The nanobody in this study covered a patch of strands, loops and a short stretch of helix on a KTSC domain-containing protein from Microlunatus. The surface mixed tyrosine and proline rings with charged side chains.

Target sequence, possibly one domain of the protein: MPRERDGLPAMRRVESSSIRAVGYDSEHARLVIDFAGGGRYVYYGVPPSAYRELLAAESIGRHVNSVIKPRYPSESLNS

Starting nanobody: QVQLQESGGGLVQAGGSLRLSCAASGNIRSFRNMGWYRQAPGKEREFVAAILESGSTHYADSVKGRFTISRDNAKNTVYLQMNSLKPEDTAVYYCASLSFAYWGQGTQVTVSS

Modelled complex:
Amino acid sequence: MPRERDGLPAMRRVESSSIRAVGYDSEHARLVIDFAGGGRYVYYGVPPSAYRELLAAESIGRHVNSVIKPRYPSESLNS
Amino acid sequence: QVQLQESGGGLVQAGGSLRLSCAASGNIRSFRNMGWYRQAPGKEREFVAAILESGSTHYADSVKGRFTISRDNAKNTVYLQMNSLKPEDTAVYYCASLSFAYWGQGTQVTVSS
Repeated sequence: MPRERDGLPAMRRVESSSIRAVGYDSEHARLVIDFAGGGRYVYYGVPPSAYRELLAAESIGRHVNSVIKPRYPSESLNS
Repeated sequence: QVQLQESGGGLVQAGGSLRLSCAASGNIRSFRNMGWYRQAPGKEREFVAAILESGSTHYADSVKGRFTISRDNAKNTVYLQMNSLKPEDTAVYYCASLSFAYWGQGTQVTVSS
């Protein structure tokens, strides 16, 4: 987990059974995902094009599992 | 601005080892989250390993147990120790700052059978 960071990006709700919301910080290439089952995760090194692909996916949940998780390291932001 | 310089690549026989280094200069924030990616000819660049500010490390499934990422904060340097190398590991290896999505010029690793 980051020890000190700028504020989290604005979150936007998405239509998915597994994902409640996503947010993207283009300045630091960070993608934040709130999962419907609980838990918030930050994914590092995510370029803007990968975020745009996620938003355009037919299934955001499937795209996270098959594309985002294997490509980008992450940490839990649990409160 | 950040600059990343990879070194340590070369030609090695299958089963051998190499240690890659990535020296970085410039904005110190660029060293908080670091990683390695690789690209073989005709293929897309793929994730290899990362070391995060928290100290946690992450690896692609294809390299787990064979590759180890580490860093020396005093030298602003990240290392990738590559053991039990296979021909499939042949690629240009890129050091990356994950905080700003910057990559270095790359270093060639070639594993011969």

All structures and binding changes described here were predicted by computation, and none was confirmed by measurement. Residues are numbered sequentially along each chain, without an antibody numbering scheme.

In the starting model, the binder's Asn33, Leu52 and Leu98 lay against target Tyr44, while its Phe47, Ala50, Leu52 and His58 gathered around target Pro73. Each mutant was compared with the parent, meaning the best design up to that point.

## Mutant 1: H58A, L98F

In the computational screen, H58A with L98F was predicted to weaken binding. In the parent, His58 of CDR2 rested on target Pro73, and Leu98 of CDR3 lay against target Tyr44 while forming a backbone hydrogen bond with Gly45. The mutant could not be placed reliably on the target. Removing one ring may have left a gap, or adding the other may have caused crowding. The starting design remained the parent.

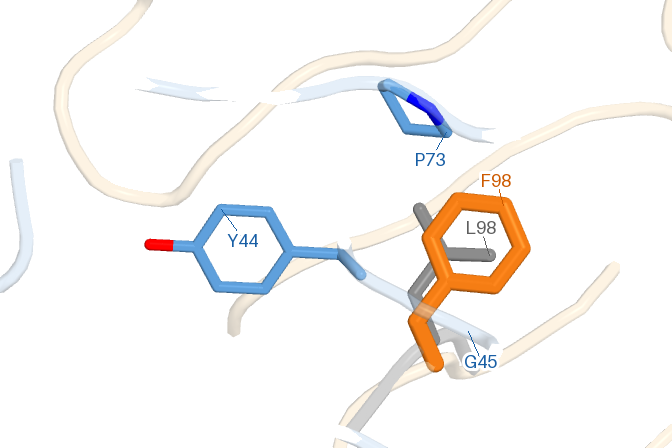
L98F overlaid on the earlier pose near target Tyr44, Gly45 and Pro73, with the old side chain gray, the new one orange and target residues blue. Dashes in these pictures mark polar contacts in a single prediction; the description keeps to bonds found in a majority of the models.

## Mutant 2: L98A, S99K, F100I

Swapped into the parent's CDR3, L98A, S99K and F100I severely impaired predicted binding, and were discarded. Leu98 had touched target Tyr44, Phe100 had rested on His28, and Ser99 had only grazed Glu27, His28 and Ala29. No dependable pose emerged. The smaller side chains at 98 and 100 plausibly gave up packing, and lysine may have been unwelcome near target Arg30.

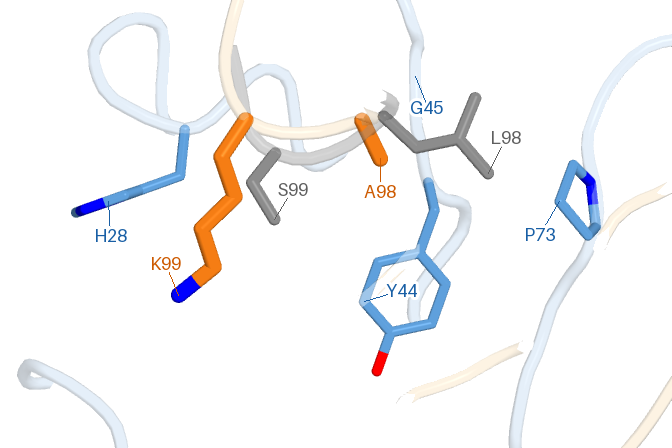
L98A and S99K overlaid on the earlier pose beside target His28, Tyr44, Gly45 and Pro73.

## Mutant 3: E53W, S99D, A101L

With E53W, S99D and A101L, affinity was expected to increase greatly. In CDR3, Asp99 replaced serine's glancing contacts with packing against target His28 and a salt bridge to Arg30. Ala101 had hardly reached target Ala29, whereas Leu101 lay across Ala29, Gly45 and Pro47, a nonpolar patch suited to a larger hydrophobic group. Position 53 in CDR2 had no lasting target contact before or after. The new CDR3 contacts offered the likeliest explanation, although no mutation was tested alone. This mutant became the parent.

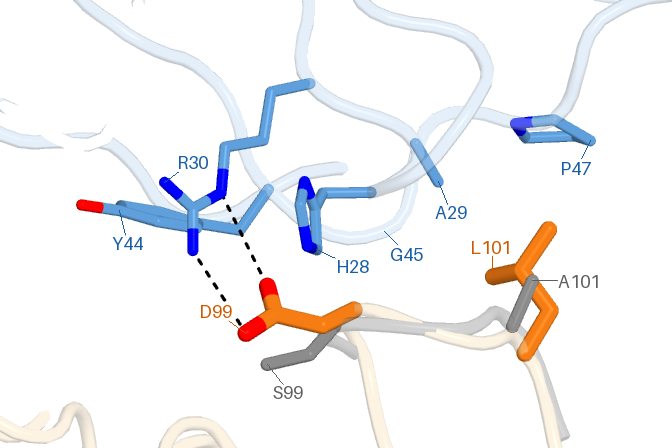
S99D and A101L with target His28, Ala29, Arg30, Tyr44, Gly45 and Pro47.

## Mutant 4: I28S, S30A

Modeling suggested that, upon I28S and S30A, the binder gained affinity. Neither CDR1 position touched the target consistently in either design, so the contacts did not explain the gain. Both mutations were carried forward.

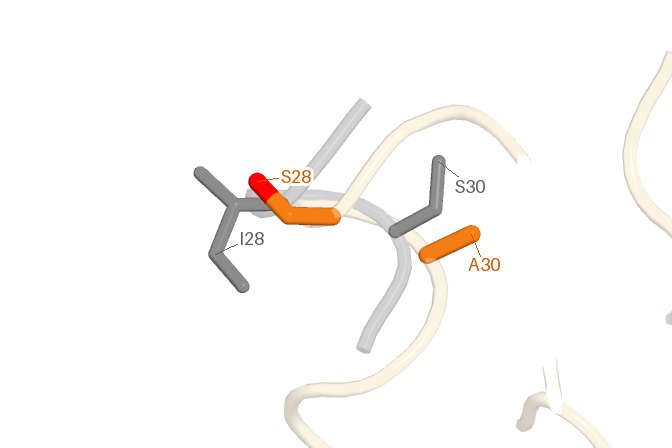
S30A and I28S, with no target residue near enough to be drawn.

## Mutant 5: S56R, D99S

According to the prediction, the S56R, D99S mutant bound far worse than the parent. Ser56 in CDR2 had hydrogen-bonded to target Glu75, but arginine only brushed Ser74 and Glu75. An opposite charge nearby thus did not guarantee a salt bridge. Restoring Ser99 removed the bridge to target Arg30 and the packing on His28.

Elsewhere, the binder's Tyr37 lost a hydrogen bond to the backbone of target Arg71, and its Glu44 lost a salt bridge to that arginine, suggesting a wider disturbance. The parent was kept.

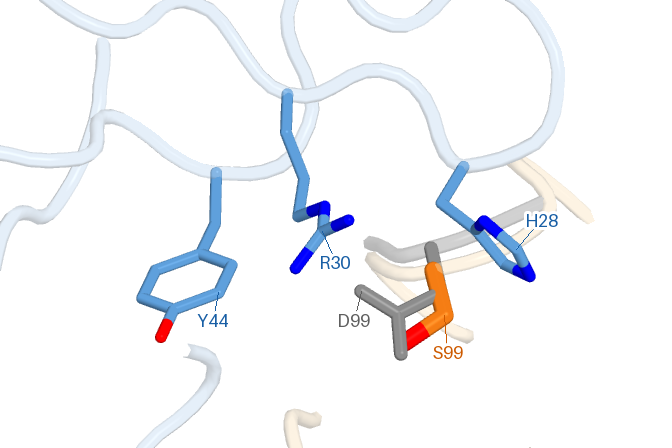
D99S near target His28, Arg30 and Tyr44.

## Mutant 6: R32Q, S54Y, F100L

The screen predicted that R32Q, S54Y and F100L would weaken binding sharply. Ser54 in CDR2 had hydrogen-bonded to target Glu75, and Phe100 had lain against His28; neither replacement held any contact. Tyrosine carries its hydroxyl much farther out than serine, and leucine lacks a flat face to lay on a histidine ring. In CDR1, Gln32 gained only a faint touch on target Arg30, where Arg32 had made no stable contact. The binder's Tyr37, Glu44 and Phe47 also let go of target Arg71. The mutant was dropped.

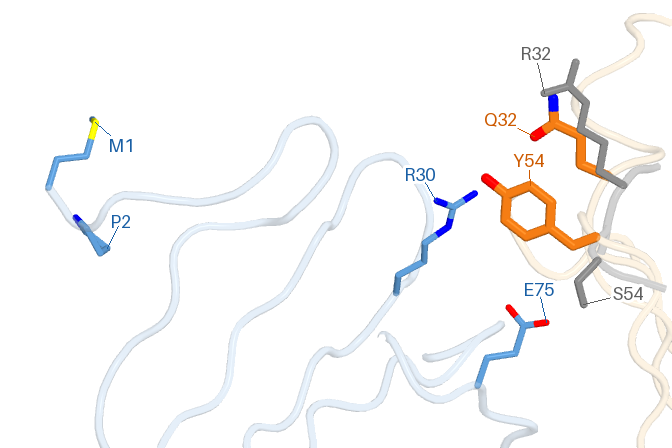
S54Y and R32Q with target Met1, Pro2, Arg30 and Glu75.

## Mutant 7: L98F, F100N

Introduced together, L98F and F100N greatly impaired modeled binding. Phe98 touched target Tyr44 and Gly45, as leucine had, and also reached Pro73, but the backbone hydrogen bond to Gly45 disappeared. The bulkier ring may have displaced the CDR3 main chain. The small, polar Asn100 lost the contact with target His28. Neither mutation was retained.

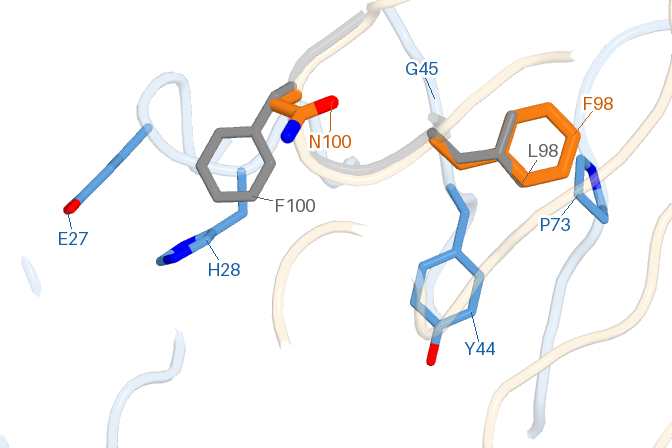
L98F and F100N with target Glu27, His28, Tyr44, Gly45 and Pro73.

## Mutant 8: N33G, L52H, S56M

With N33G, L52H and S56M, affinity was expected to fall steeply, and the parent stood. Asn33 in CDR1 had leaned on target Tyr44, Leu52 in CDR2 had spanned Tyr44 and Glu75, and Ser56 had hydrogen-bonded to Glu75. The mutant's position on the target was too uncertain to interpret. In chemical terms, glycine removed a packing side chain, histidine made another more polar, and methionine offered no hydroxyl.

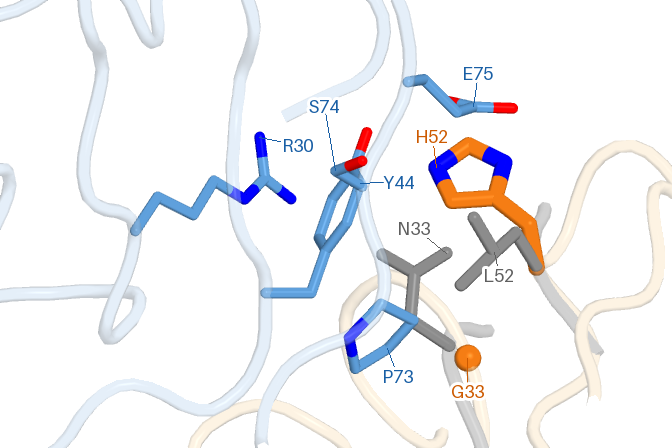
L52H and N33G overlaid on the earlier pose near target Arg30, Tyr44, Pro73, Ser74 and Glu75.

## Mutant 9: D99S, L101A

Modeling suggested that, upon D99S and L101A, the binder lost much of its affinity. Ser99 gave up the salt bridge to target Arg30 and the packing on His28, while Ala101 withdrew from Gly45 and Pro47 and scarcely met Ala29. A new contact between binder Leu98 and target Pro73 did not compensate.

Because Trp53 was still present, this reversal showed that the CDR3 pair mattered to the prediction, though not how the two shared the effect. Asp99 and Leu101 stayed.

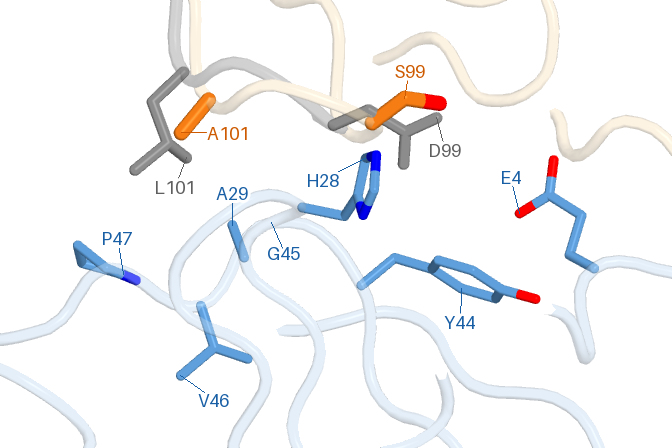
D99S and L101A with target Glu4, His28, Ala29, Tyr44, Gly45, Val46 and Pro47.

## Mutant 10: N33F, A50P

The N33F, A50P mutant was predicted to bind far worse than the parent, and was set aside. Asn33 had touched target Tyr44, and Ala50 in CDR2 had touched Pro73. No convincing complex was obtained. Phenylalanine may have been too large for the site, or proline, which lacks a backbone NH, may have distorted the binder's strand.

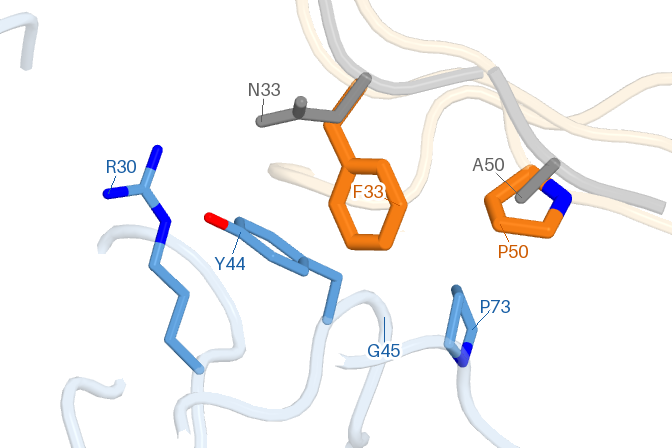
N33F and A50P overlaid on the earlier pose near target Arg30, Tyr44, Gly45 and Pro73.

## Mutant 11: R29G, S56D

In the screen, R29G with S56D was predicted to weaken binding greatly. Asp56 replaced serine's hydrogen bond to target Glu75 with a nearby negative charge, making repulsion a likely cause. Position 29 in CDR1 had no regular target contact as either residue, although glycine could have loosened the loop. The parent was unchanged.

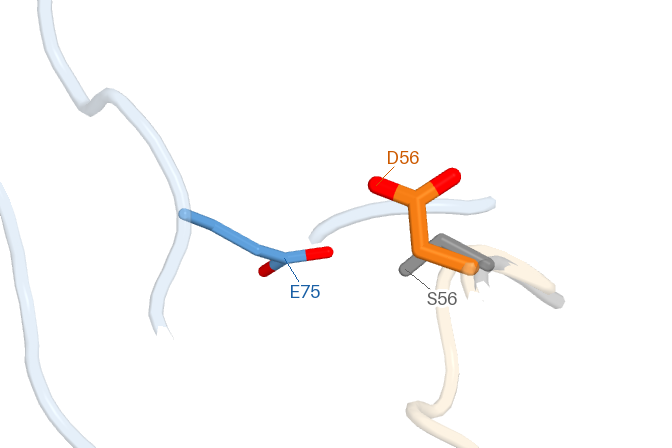
S56D beside target Glu75.

## Mutant 12: S54D, H58N, D99S

Placed in the parent, S54D, H58N and D99S strongly impaired predicted binding. Asp54 exchanged a hydrogen bond to target Glu75 for a like-charge encounter, and Ser99 again lost the hold on Arg30 and His28. Asn58 preserved histidine's packing on target Pro73 and its hydrogen bond to the Ser74 backbone, so the other mutations were the likelier causes. New contacts from binder Asn33 and Trp53 to target Glu4, and from Trp53 to Glu75, did not offset the losses. The mutant was not kept.

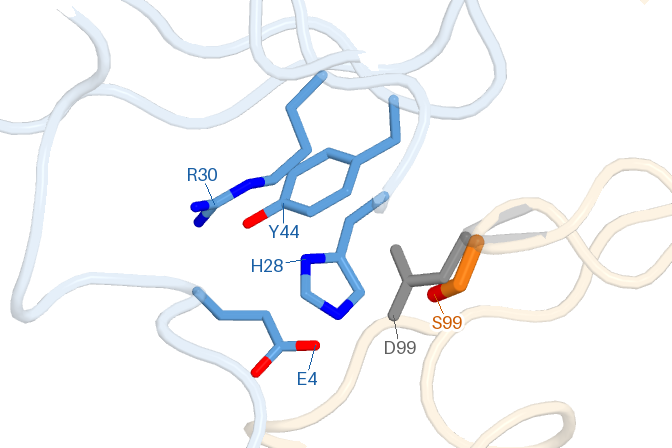
D99S with target Glu4, His28, Arg30 and Tyr44.

## Mutant 13: N33L, S54G, L101A

With N33L, S54G and L101A, affinity was expected to decrease sharply, and the parent was retained. The mutations altered the residue against target Tyr44, removed a hydroxyl bonded to Glu75, and shortened the side chain covering Ala29, Gly45 and Pro47. With no trustworthy pose, their effects could not be separated.

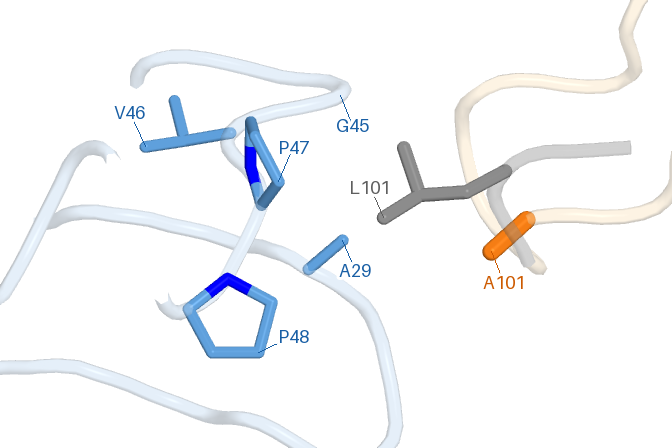
L101A near target Ala29, Gly45, Val46, Pro47 and Pro48.

## Mutant 14: R29Y, H58N

Modeling suggested that, upon R29Y and H58N, the binder gained affinity. Arg29 had made no sustained target contact, whereas Tyr29 both packed against His28 and hydrogen-bonded to it, as a ring bearing a hydroxyl can. Asn58 again matched histidine's contacts with target Pro73 and Ser74. The tyrosine was therefore the more plausible source of the gain, which came despite the loss of binder Ser56's hydrogen bond to Glu75. This mutant became the parent.

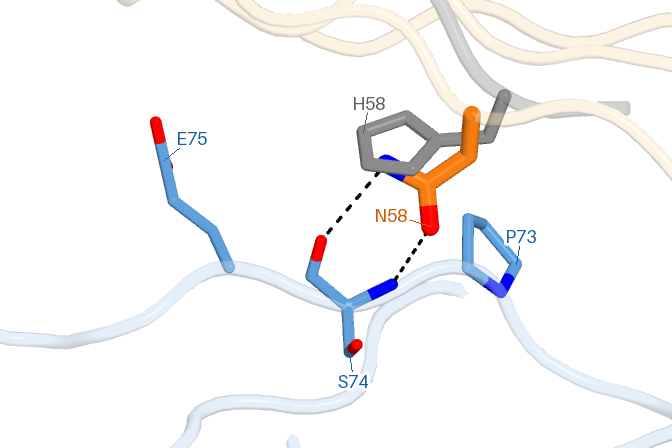
H58N beside target Pro73, Ser74 and Glu75.

## Mutant 15: N58H, F100L, L101Y

According to the prediction, the N58H, F100L, L101Y mutant bound far worse than the parent. His58 kept the contacts with target Pro73 and Ser74, and Tyr101 covered the same patch as leucine. Leu100, however, lost target His28, as did the neighboring Asp99. This pointed to the missing phenylalanine ring, although a cost from the other mutations could not be excluded. None was adopted.

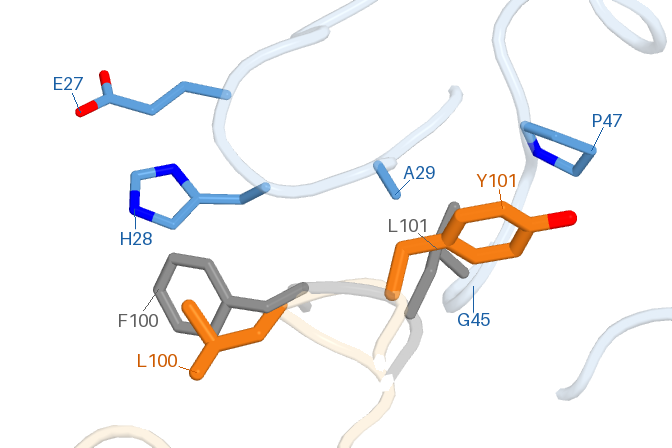
L101Y and F100L with target Glu27, His28, Ala29, Gly45 and Pro47.

## Mutant 16: W53S, S54D, L101A

The screen predicted that W53S, S54D and L101A would weaken binding greatly, and the parent was kept. Trp53 had no persistent target contact, but Ser54 had bonded to Glu75 and Leu101 had covered Ala29, Gly45 and Pro47. The mutant found no well-defined pose. Charge repulsion at 54 and lost packing at 101 were reasonable explanations, consistent with earlier mutants.

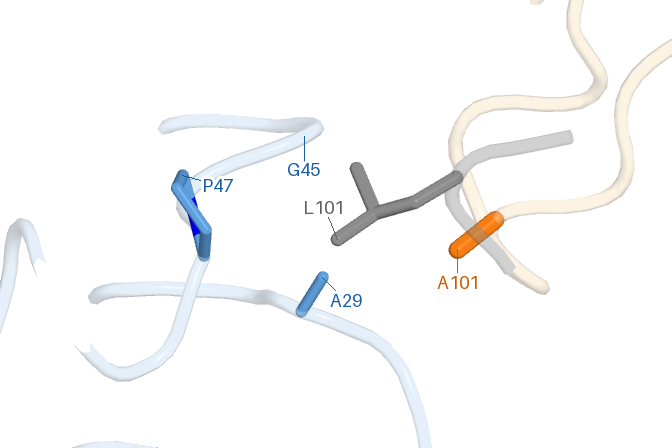
L101A beside target Ala29, Gly45 and Pro47.

## What the predictions favored

The best design was mutant 14, which carried I28S, R29Y, S30A, E53W, H58N, S99D and A101L. It was predicted to bind far better than the starting nanobody, and its interface was modeled with confidence.

Final sequence: QVQLQESGGGLVQAGGSLRLSCAASGNSYAFRNMGWYRQAPGKEREFVAAILWSGSTNYADSVKGRFTISRDNAKNTVYLQMNSLKPEDTAVYYCASLDFLYWGQGTQVTVSS

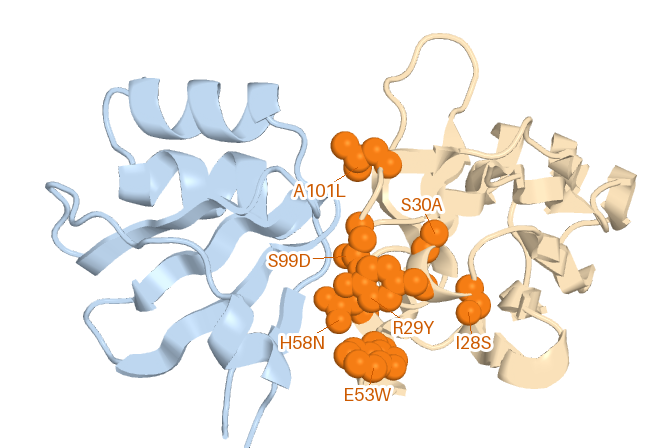
The final complex, with the target pale blue, the binder pale orange and side chains that differ from the start as orange spheres.

The predictions favored a CDR3 with leucine at 98, against target Tyr44 and backbone-bonded to Gly45; aspartate at 99, paired with Arg30; phenylalanine at 100, against His28; and leucine at 101, over Ala29, Gly45 and Pro47. In CDR1, tyrosine at 29 added to the hold on His28.

The rest of the interface relied on binder Asn33 and Leu52 at target Tyr44, Phe47 and Ala50 at Pro73, and the small hydroxyl side chain of Ser54 at Glu75. Either asparagine or histidine at 58 could reach Pro73 and the Ser74 backbone.

The models disfavored designs that put an acid at 54 or 56 beside target Glu75, replaced Asn33 or Phe100, enlarged or shrank Leu98, or gave up Asp99 or Leu101. Since every mutant combined mutations, these preferences were inferred from recurring patterns rather than established one position at a time.